Side-chain recognition between a nanobody and an intron-associated endonuclease

The target is a group I intron-associated PD-(D/E)XK endonuclease from Staphylococcaceae, or possibly one domain of it: MAHESTLTGGVSEHLATAMLLSNGFSVFHAAVPEVYDLIVVGKDDDGDNVVFTVQVKTVKIRSDREGQVVIKGANSNGVPYSRKDVDYIFGVHLDSNTGYLIPNNEQSEYWAMDFETARTKWTEYSL

The starting binder is a nanobody (VHH) of 125 residues: QVQLVETGGGLVQAGGSLRLSCAASGRSISGYRMAWFRQAPGTEREFVALIKWRGNTHYADSVKGRFVISRDNDKNMAYLQMNSLKSEDTAIYYCGAADRLMRSYYDSPLRYDYWGQGTQVTVSS

The predicted pose of the binder on its target:
């Protein structure tokens, strides 16, 4: 039986996949553990073919920070993902089935004051 | 990291022209959408113009036909040519950069990850 945090991460990863698929992307999961969770194939704003790597994270709401929407940009050791390995962070908010695609700027975390700010700041997906 | 520095601001008479430059360093801007915003005292940053990495442009209604945004990826520069300037164009002008992937909210300052310090444009009558 998997640990609860492993199950939560798995749910976030599958929701991210569903959100991306429903928006016209093809999504590929790694067959073995990799630095990224997904490879995503589709088209950008200009209609050009793109391929990019995604690390999926579960969104945290920080009550100690007045309800900030926070998405971690670092591995379990606190090291920010390199742009060489991870093109985007995809944050999944489980309570609302909402996702945020965030360009990897090699930051330890990404945050927004509230959800209204988050949807303006990042690219929002929902089911 | 992308660092942006605006130059070319100054004082100009109404009807005159000015060209702003945005020099980027740290990374190539070829993968970024570049934009100009402006802010007058007591207001929020207002969208002026956008140029996508392939050269497609978008302008605020208030500047259409008078301003021309351009980019030179080889020199890592973006430009704003401002013609037929009006007193209403007086503001601090900011260059912004954002990831070119995914559309939406391009006229919101929150969509831009990198900003310059701004350059003052003052249009006198």
């Amino acid at each position: 039986m998997a640990h609860e945090s492993t199950l939560t991460g798995g749910v976030s990863e599958h929701l991210a996949t569903a959100m991306l698929l429903s928006n016209g992307f093809s999504v590929f999961h790694a067959a073995v553990p990799e630095v990224y969770d997904l490879i995503v194939v589709g088209k950008d704003d200009d209609g050009d073919n793109v391929v990019f790597t995604v690390q999926v994270k579960t969104v945290k709401i920080r009550s100690d920070r007045e309800g900030q929407v926070v998405i971690k940009g670092a591995n379990s050791n606190g090291v920010p993902y390199s742009r060489k390995d991870v093109d985007y962070i995809f944050g999944v908010h489980l309570d609302s089935n909402t996702g945020y695609l965030i360009p990897n700027n090699e930051q330890s975390e990404y945050w927004a004051m509230d959800f209204e700010t988050a949807r303006t700041k990042w690219t929002e997906y929902s089911l | 990291q992308v660092q942006l520095v605006e130059t070319g601001g100054g004082l100009v008479q109404a009807g005159g022209s000015l060209r702003l430059s945005c020099a980027a360093s740290g990374r190539s801007i070829s993968g970024y959408r570049m934009a100009w915003f402006r802010q007058a005292p007591g207001t929020e940053r207002e969208f002026v113009a956008l140029i996508k990495w392939r050269g497609n442009t978008h302008y605020a209604d208030s500047v259409k036909g008078r301003f021309v945004i351009s980019r030179d990826n080889d020199k890592n520069m973006a430009y704003l040519q401002m013609n037929s300037l009006k007193s209403e164009d007086t503001a601090i002008y900011y260059c912004g950069a954002a990831d070119r992937l995914m559309r939406s909210y391009y006229d919101s300052p929150l969509r831009y990850d990198y900003w310059g310090q701004g350059t003052q444009v003052t249009v006198s009558s």

The site on the target includes an acidic stretch (D44, D45, D46 and D48), largely hydrophobic strand residues (V50, F52, Y88, L101 and P103), loop residues R83, N105 and E106, and a partly helical segment from T117 to T123. Numbering runs sequentially along each chain and follows no antibody scheme. All structures and outcomes here come from computation, not measurement. Each design is made from the best one so far, the current lead, and compared with it.

R54K, in CDR2, is set against the starting nanobody, and the predicted advantage goes to the variant by a wide margin. The starting binder cannot be placed reliably on the target, so R54 has no contacts to compare. K54 rests against target D46 and forms a salt bridge with D48. A positive charge suits this acidic stretch, but arginine carries one too, so charge alone does not explain the preference. This design becomes the current lead.

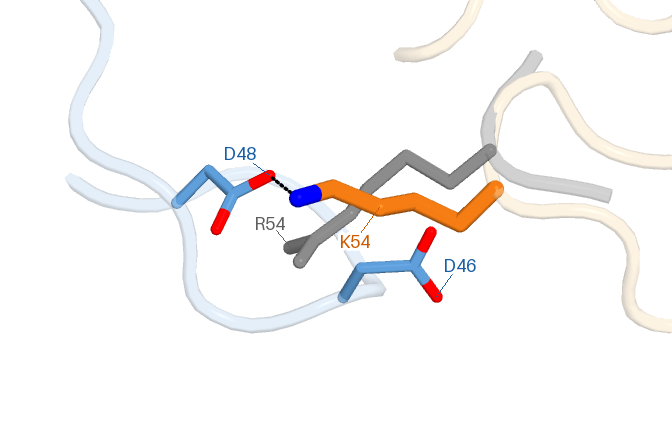
R54K beside target D46 and D48, with the old side chain in gray, the new one in orange and target residues in blue. Only one of the repeated predictions is pictured each time, with dashes for its possible hydrogen bonds; the discussion ignores those that don't recur across predictions.

Consider L101Y with R111Y, both in CDR3. Relative to the current lead, predicted affinity falls sharply. Binder L101 had nestled against target D44, F52 and Y88, while binder R111 lay along target K121 and hydrogen-bonded to T123 and the backbone of K121 and W122. The variant has no dependable binding geometry. Tyrosine cannot reproduce arginine's spread of hydrogen-bond donors, a plausible cost, but either edit could be responsible. Neither is kept.

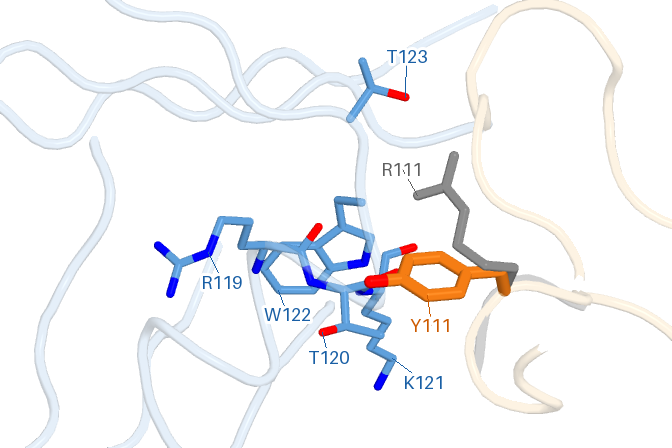
R111Y, with the variant laid onto the earlier pose, beside target R119, T120, K121, W122 and T123.

Together, A98G and R103S in CDR3 are expected to raise affinity. Binder position 98 makes no lasting target contact before or after. S103 stays against target D45, though without the hydrogen bond that R103 made to the D44 backbone. Elsewhere, binder Q1 gains a hydrogen bond to the backbone of target N105, and binder K54 and R111 add packing against target D48 and T120, respectively. Binder M102 leaves target P103 and T123. The gain cannot be assigned to either edit alone, and both are carried forward.

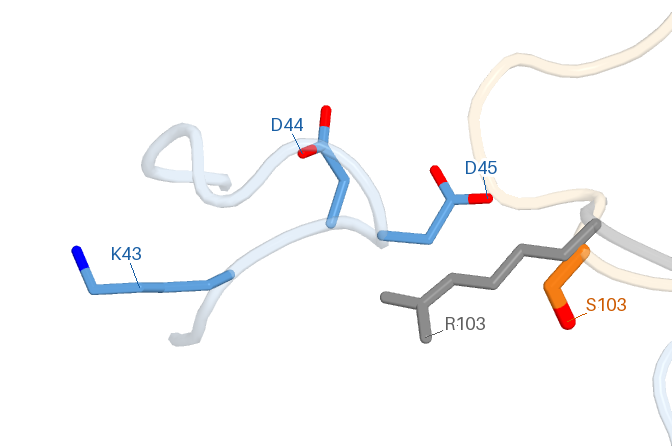
R103S beside target K43, D44 and D45.

R33A, in CDR1, is worth a look because it greatly improves predicted binding. It removes a salt bridge with target D45, and the alanine makes no steady contact in its place. Binder R27 gains a salt bridge with target E106, while binder K52 and W53 settle against target D46 and V50, respectively. The salt bridges from binder K54 to target D48 and from binder R100 to target D44 disappear, as does binder L101's contact with D44. Removing the long side chain may let the loops seat better overall. A33 joins the current lead.

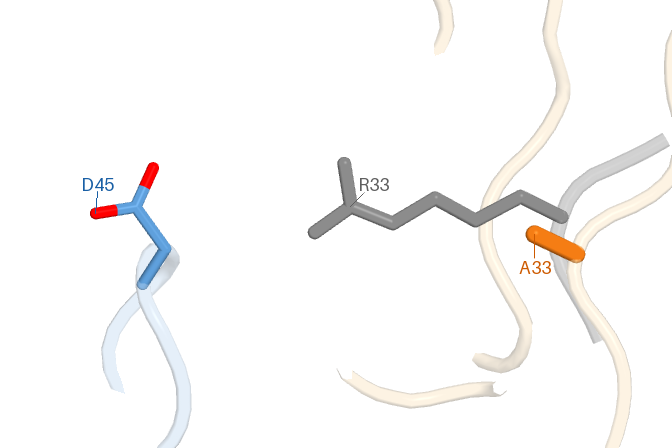
R33A beside target D45.

R111N, in CDR3, probably makes a much weaker binder, according to the prediction. The arginine lay against target K121 and W122 and hydrogen-bonded to T123, whereas the asparagine only grazes target P103. The nanobody shifts: its K52 gains salt bridges with target D44 and D48, and its H58 a hydrogen bond to target D46, but its R27 loses target R83 and E106. Asparagine appears too short to hold the arginine's place, and the edit is dropped.

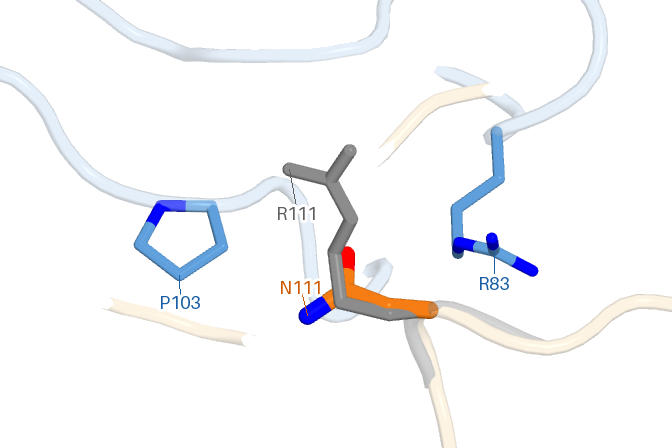
R111N, with the old binder laid onto the new pose, near target R83 and P103.

All told, the design with D99E and Y105F in CDR3 is predicted to bind far more weakly. Binder D99 had hydrogen-bonded to target Y88 and pressed against Y88 and P103, while E99 finds no stable partner. The binder adopts a different pose, with its residue 105 moving from target R119 and T120 to target Y88, L101 and P103. Glutamate's extra methylene could misplace the carboxylate, although this design alone cannot separate the edits. Both are discarded.

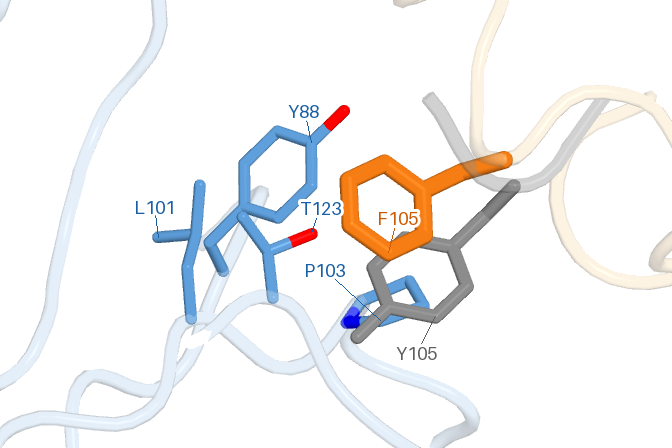
Y105F, with the old binder laid onto the new pose, near target Y88, L101, P103 and T123.

Y105D against the current lead is a tie in predicted binding. The tyrosine leans on target R119 and T120, and the aspartate retains only T120. Since a small charged group can replace the aromatic ring, the ring's packing seems to contribute little. The current lead keeps Y105.

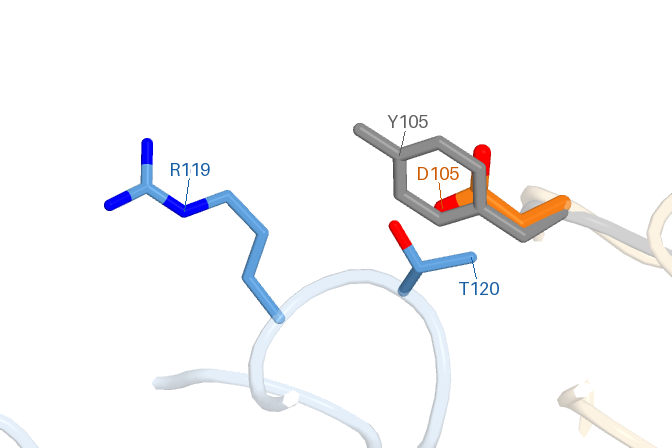
Y105D beside target R119 and T120.

Take R111A with D113N, both in CDR3. Modelled affinity is greatly lowered. Alanine gives up the arginine's contacts with target K121, W122 and T123. Binder D113 had packed against and hydrogen-bonded to target N105, but N113 merely brushes target R83 in a different pose. The loss agrees with the result for R111N, though the share due to D113N remains unknown. Neither edit is retained.

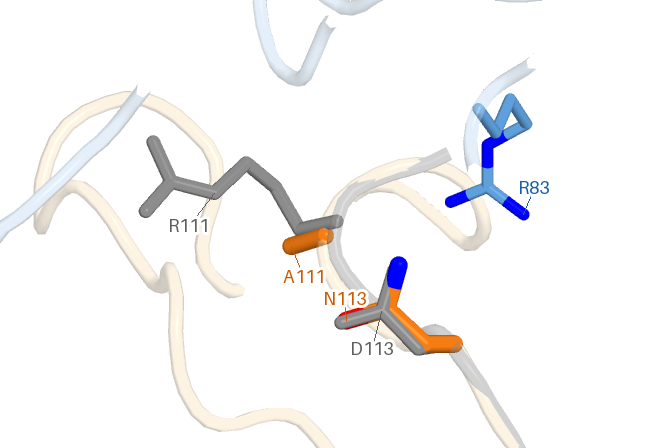
R111A and D113N, with the old binder laid onto the new pose, near target R83.

L101A in the binder is expected to leave affinity about where it was. Leucine touches target V50, F52 and Y88, while alanine reaches only Y88. Target D45 also exchanges a salt bridge with binder K52 for a hydrogen bond with binder S103. Losing hydrophobic contact usually carries a cost, and these changes do not clearly explain why none appears here. The leucine stays.

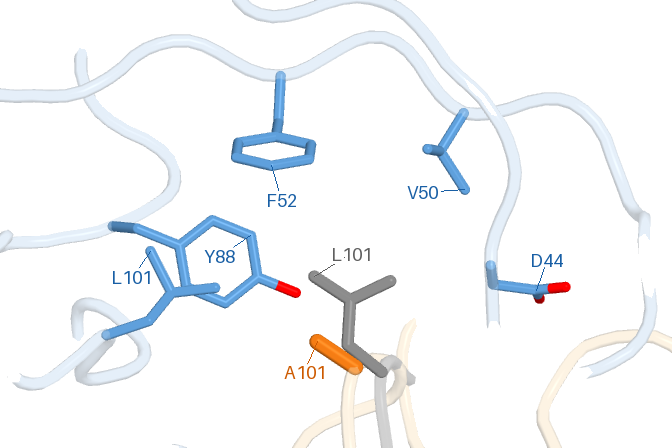
Binder edit L101A among target D44, V50, F52, Y88 and L101.

The pairing of K52T in CDR2 with L101F in CDR3 deserves attention because it impairs predicted binding. Binder K52's salt bridges with target D45 and D46 give way to a threonine hydrogen bond to D46. The phenylalanine keeps target F52 and Y88, loses V50, and reaches target F25, D44 and L101. Binder K54 and R100 regain their salt bridges, but binder W53 and N56 lose packing against target V50 and D46, and binder R100 loses a hydrogen bond to the target V51 backbone. Lost charge, added bulk or both may be at fault, and the pair is set aside.

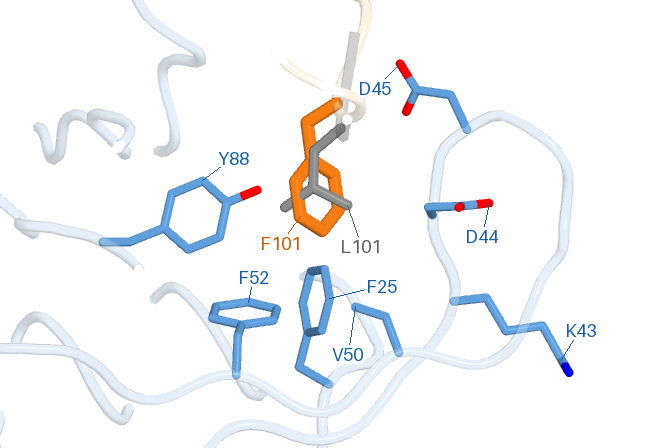
L101F among target F25, K43, D44, D45, V50, F52 and Y88.

R100K, in CDR3, probably makes a stronger binder, as modelled. The arginine hydrogen-bonded to the backbone of target V51, whereas the lysine makes only glancing contact with target Y88. The positive charge is preserved, and the contacts do not account for the improvement. K100 enters the current lead.

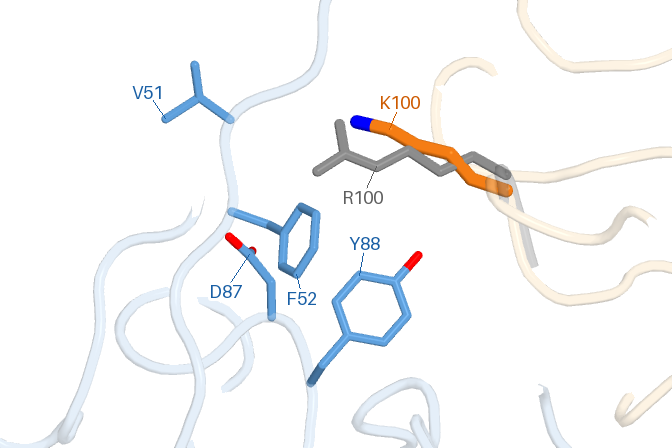
R100K near target V51, F52, D87 and Y88.

On balance, the D99V design is computed to bind much more weakly. Aspartate supplied a hydrogen bond to target Y88 and close contact with Y88 and P103. With valine, no reliable complex emerges. Valine's branched, nonpolar side chain cannot accept that hydrogen bond, which suggests that the short carboxylate helps position CDR3. The earlier loss in the design containing D99E fits this reading, and D99 is retained.

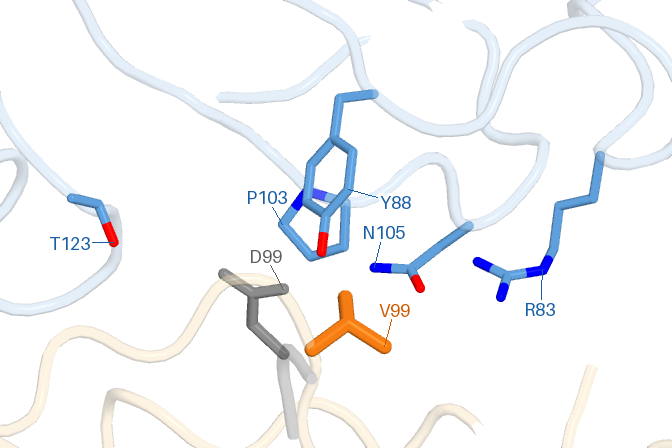
D99V, with the variant laid onto the earlier pose, near target R83, Y88, P103, N105 and T123.

Between L110F, in CDR3, and the current lead, the predicted advantage lies with the lead. Leucine sits against target T120, while phenylalanine instead meets T117 and K121 in the same helical region. The larger, flatter side chain may fit this surface less well, despite finding new neighbours. The edit is not kept.

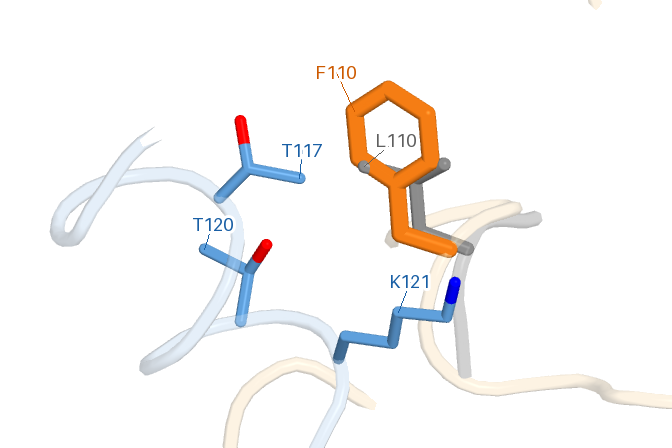
L110F beside target T117, T120 and K121.

Consider L101V in the binder. Predicted affinity falls far below that of the current lead. Valine retains target Y88 but loses V50 and F52. Alanine lost the same contacts without penalty, so they cannot be the whole explanation. Valine's branching next to the backbone might disturb the loop, or the position might be less tolerant now that R100K is present. Leucine again stays.

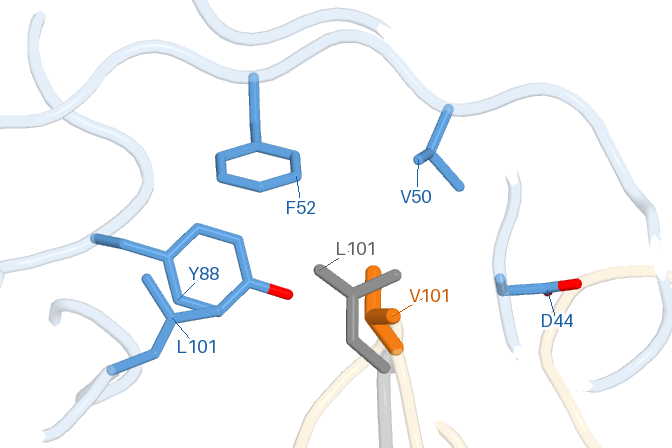
Binder edit L101V among target D44, V50, F52, Y88 and L101.

Y105N in the binder is expected to leave affinity essentially intact. Asparagine remains against target T120 and replaces the ring's packing against target R119 with a hydrogen bond to that residue's backbone. As with aspartate, a smaller polar group appears sufficient. The current lead is unchanged.

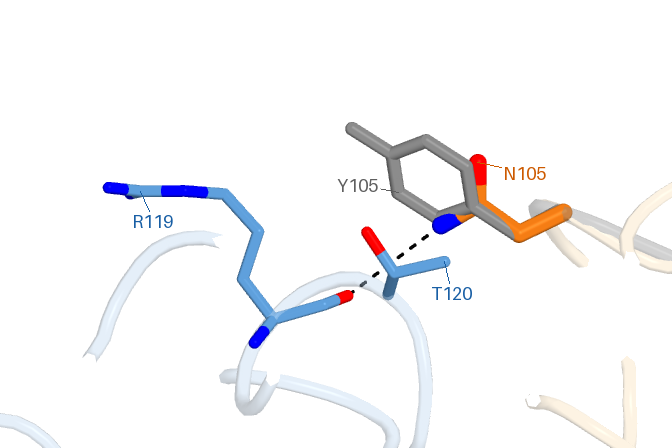
Y105N beside target R119 and T120.

Y105F alone merits a look because it scarcely moves predicted binding. Phenylalanine rests against target R119 and T120 just as tyrosine does, so the hydroxyl seems dispensable. This points to D99E as the likelier cause of the earlier paired loss, although that design predates R100K. The edit is not adopted.

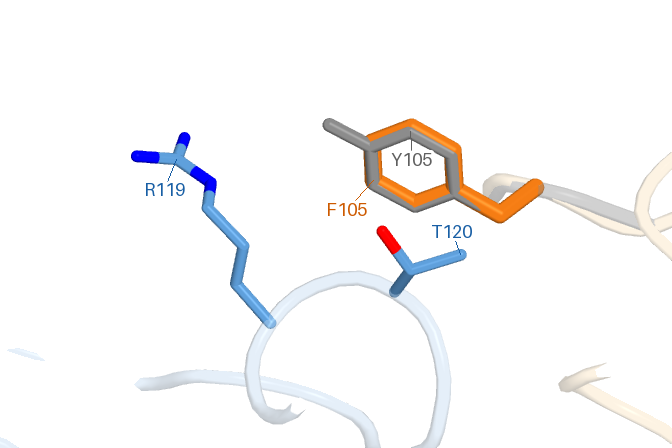
Y105F beside target R119 and T120.

The best design overall carries R33A, R54K, A98G, R100K and R103S. It has a confidently modelled interface and is predicted to bind far better than the starting nanobody.

Its sequence is: QVQLVETGGGLVQAGGSLRLSCAASGRSISGYAMAWFRQAPGTEREFVALIKWKGNTHYADSVKGRFVISRDNDKNMAYLQMNSLKSEDTAIYYCGAGDKLMSSYYDSPLRYDYWGQGTQVTVSS

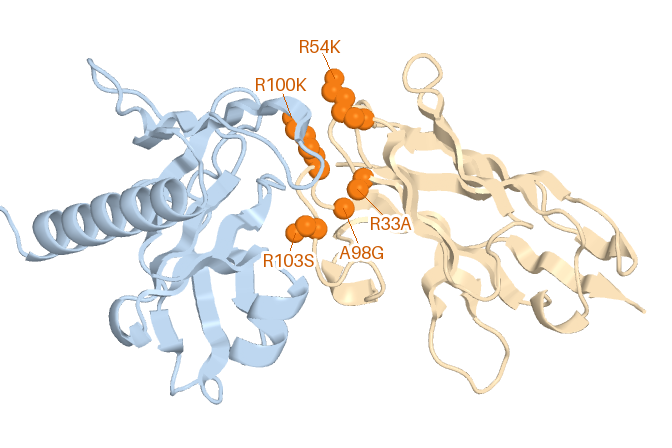
The whole final complex, with the target in pale blue, the binder in pale orange and the side chains that differ from the start as orange spheres.

The predictions favor a binder anchored through CDR3. The clearest preferences are for aspartate at 99, hydrogen-bonded to target Y88, and arginine at 111, stretched along target T120 to T123. Leucine suits binder position 101, against target V50, F52 and Y88, although alanine is tolerated in an earlier lead. Leucine also suits position 110, against target T120. Binder position 105 is permissive, accepting tyrosine, phenylalanine, aspartate or asparagine.

Around these anchors, binder K52, W53, K54 and N56 offer positive charge and hydrogen bonds to the target's acidic stretch. Binder R27 pairs with target E106, despite lying near the like-charged target R83, and binder D113 and Y114 hydrogen-bond to target N105. Most of these supporting contacts are not tested singly.

An acidic site does not call for arginine everywhere: the predictions prefer lysine at binder positions 54 and 100, alanine at 33, and serine at 103 together with glycine at 98. They weigh against replacing the binder's D99 or R111, against valine at 101 or phenylalanine at 110, and against combining K52T with L101F.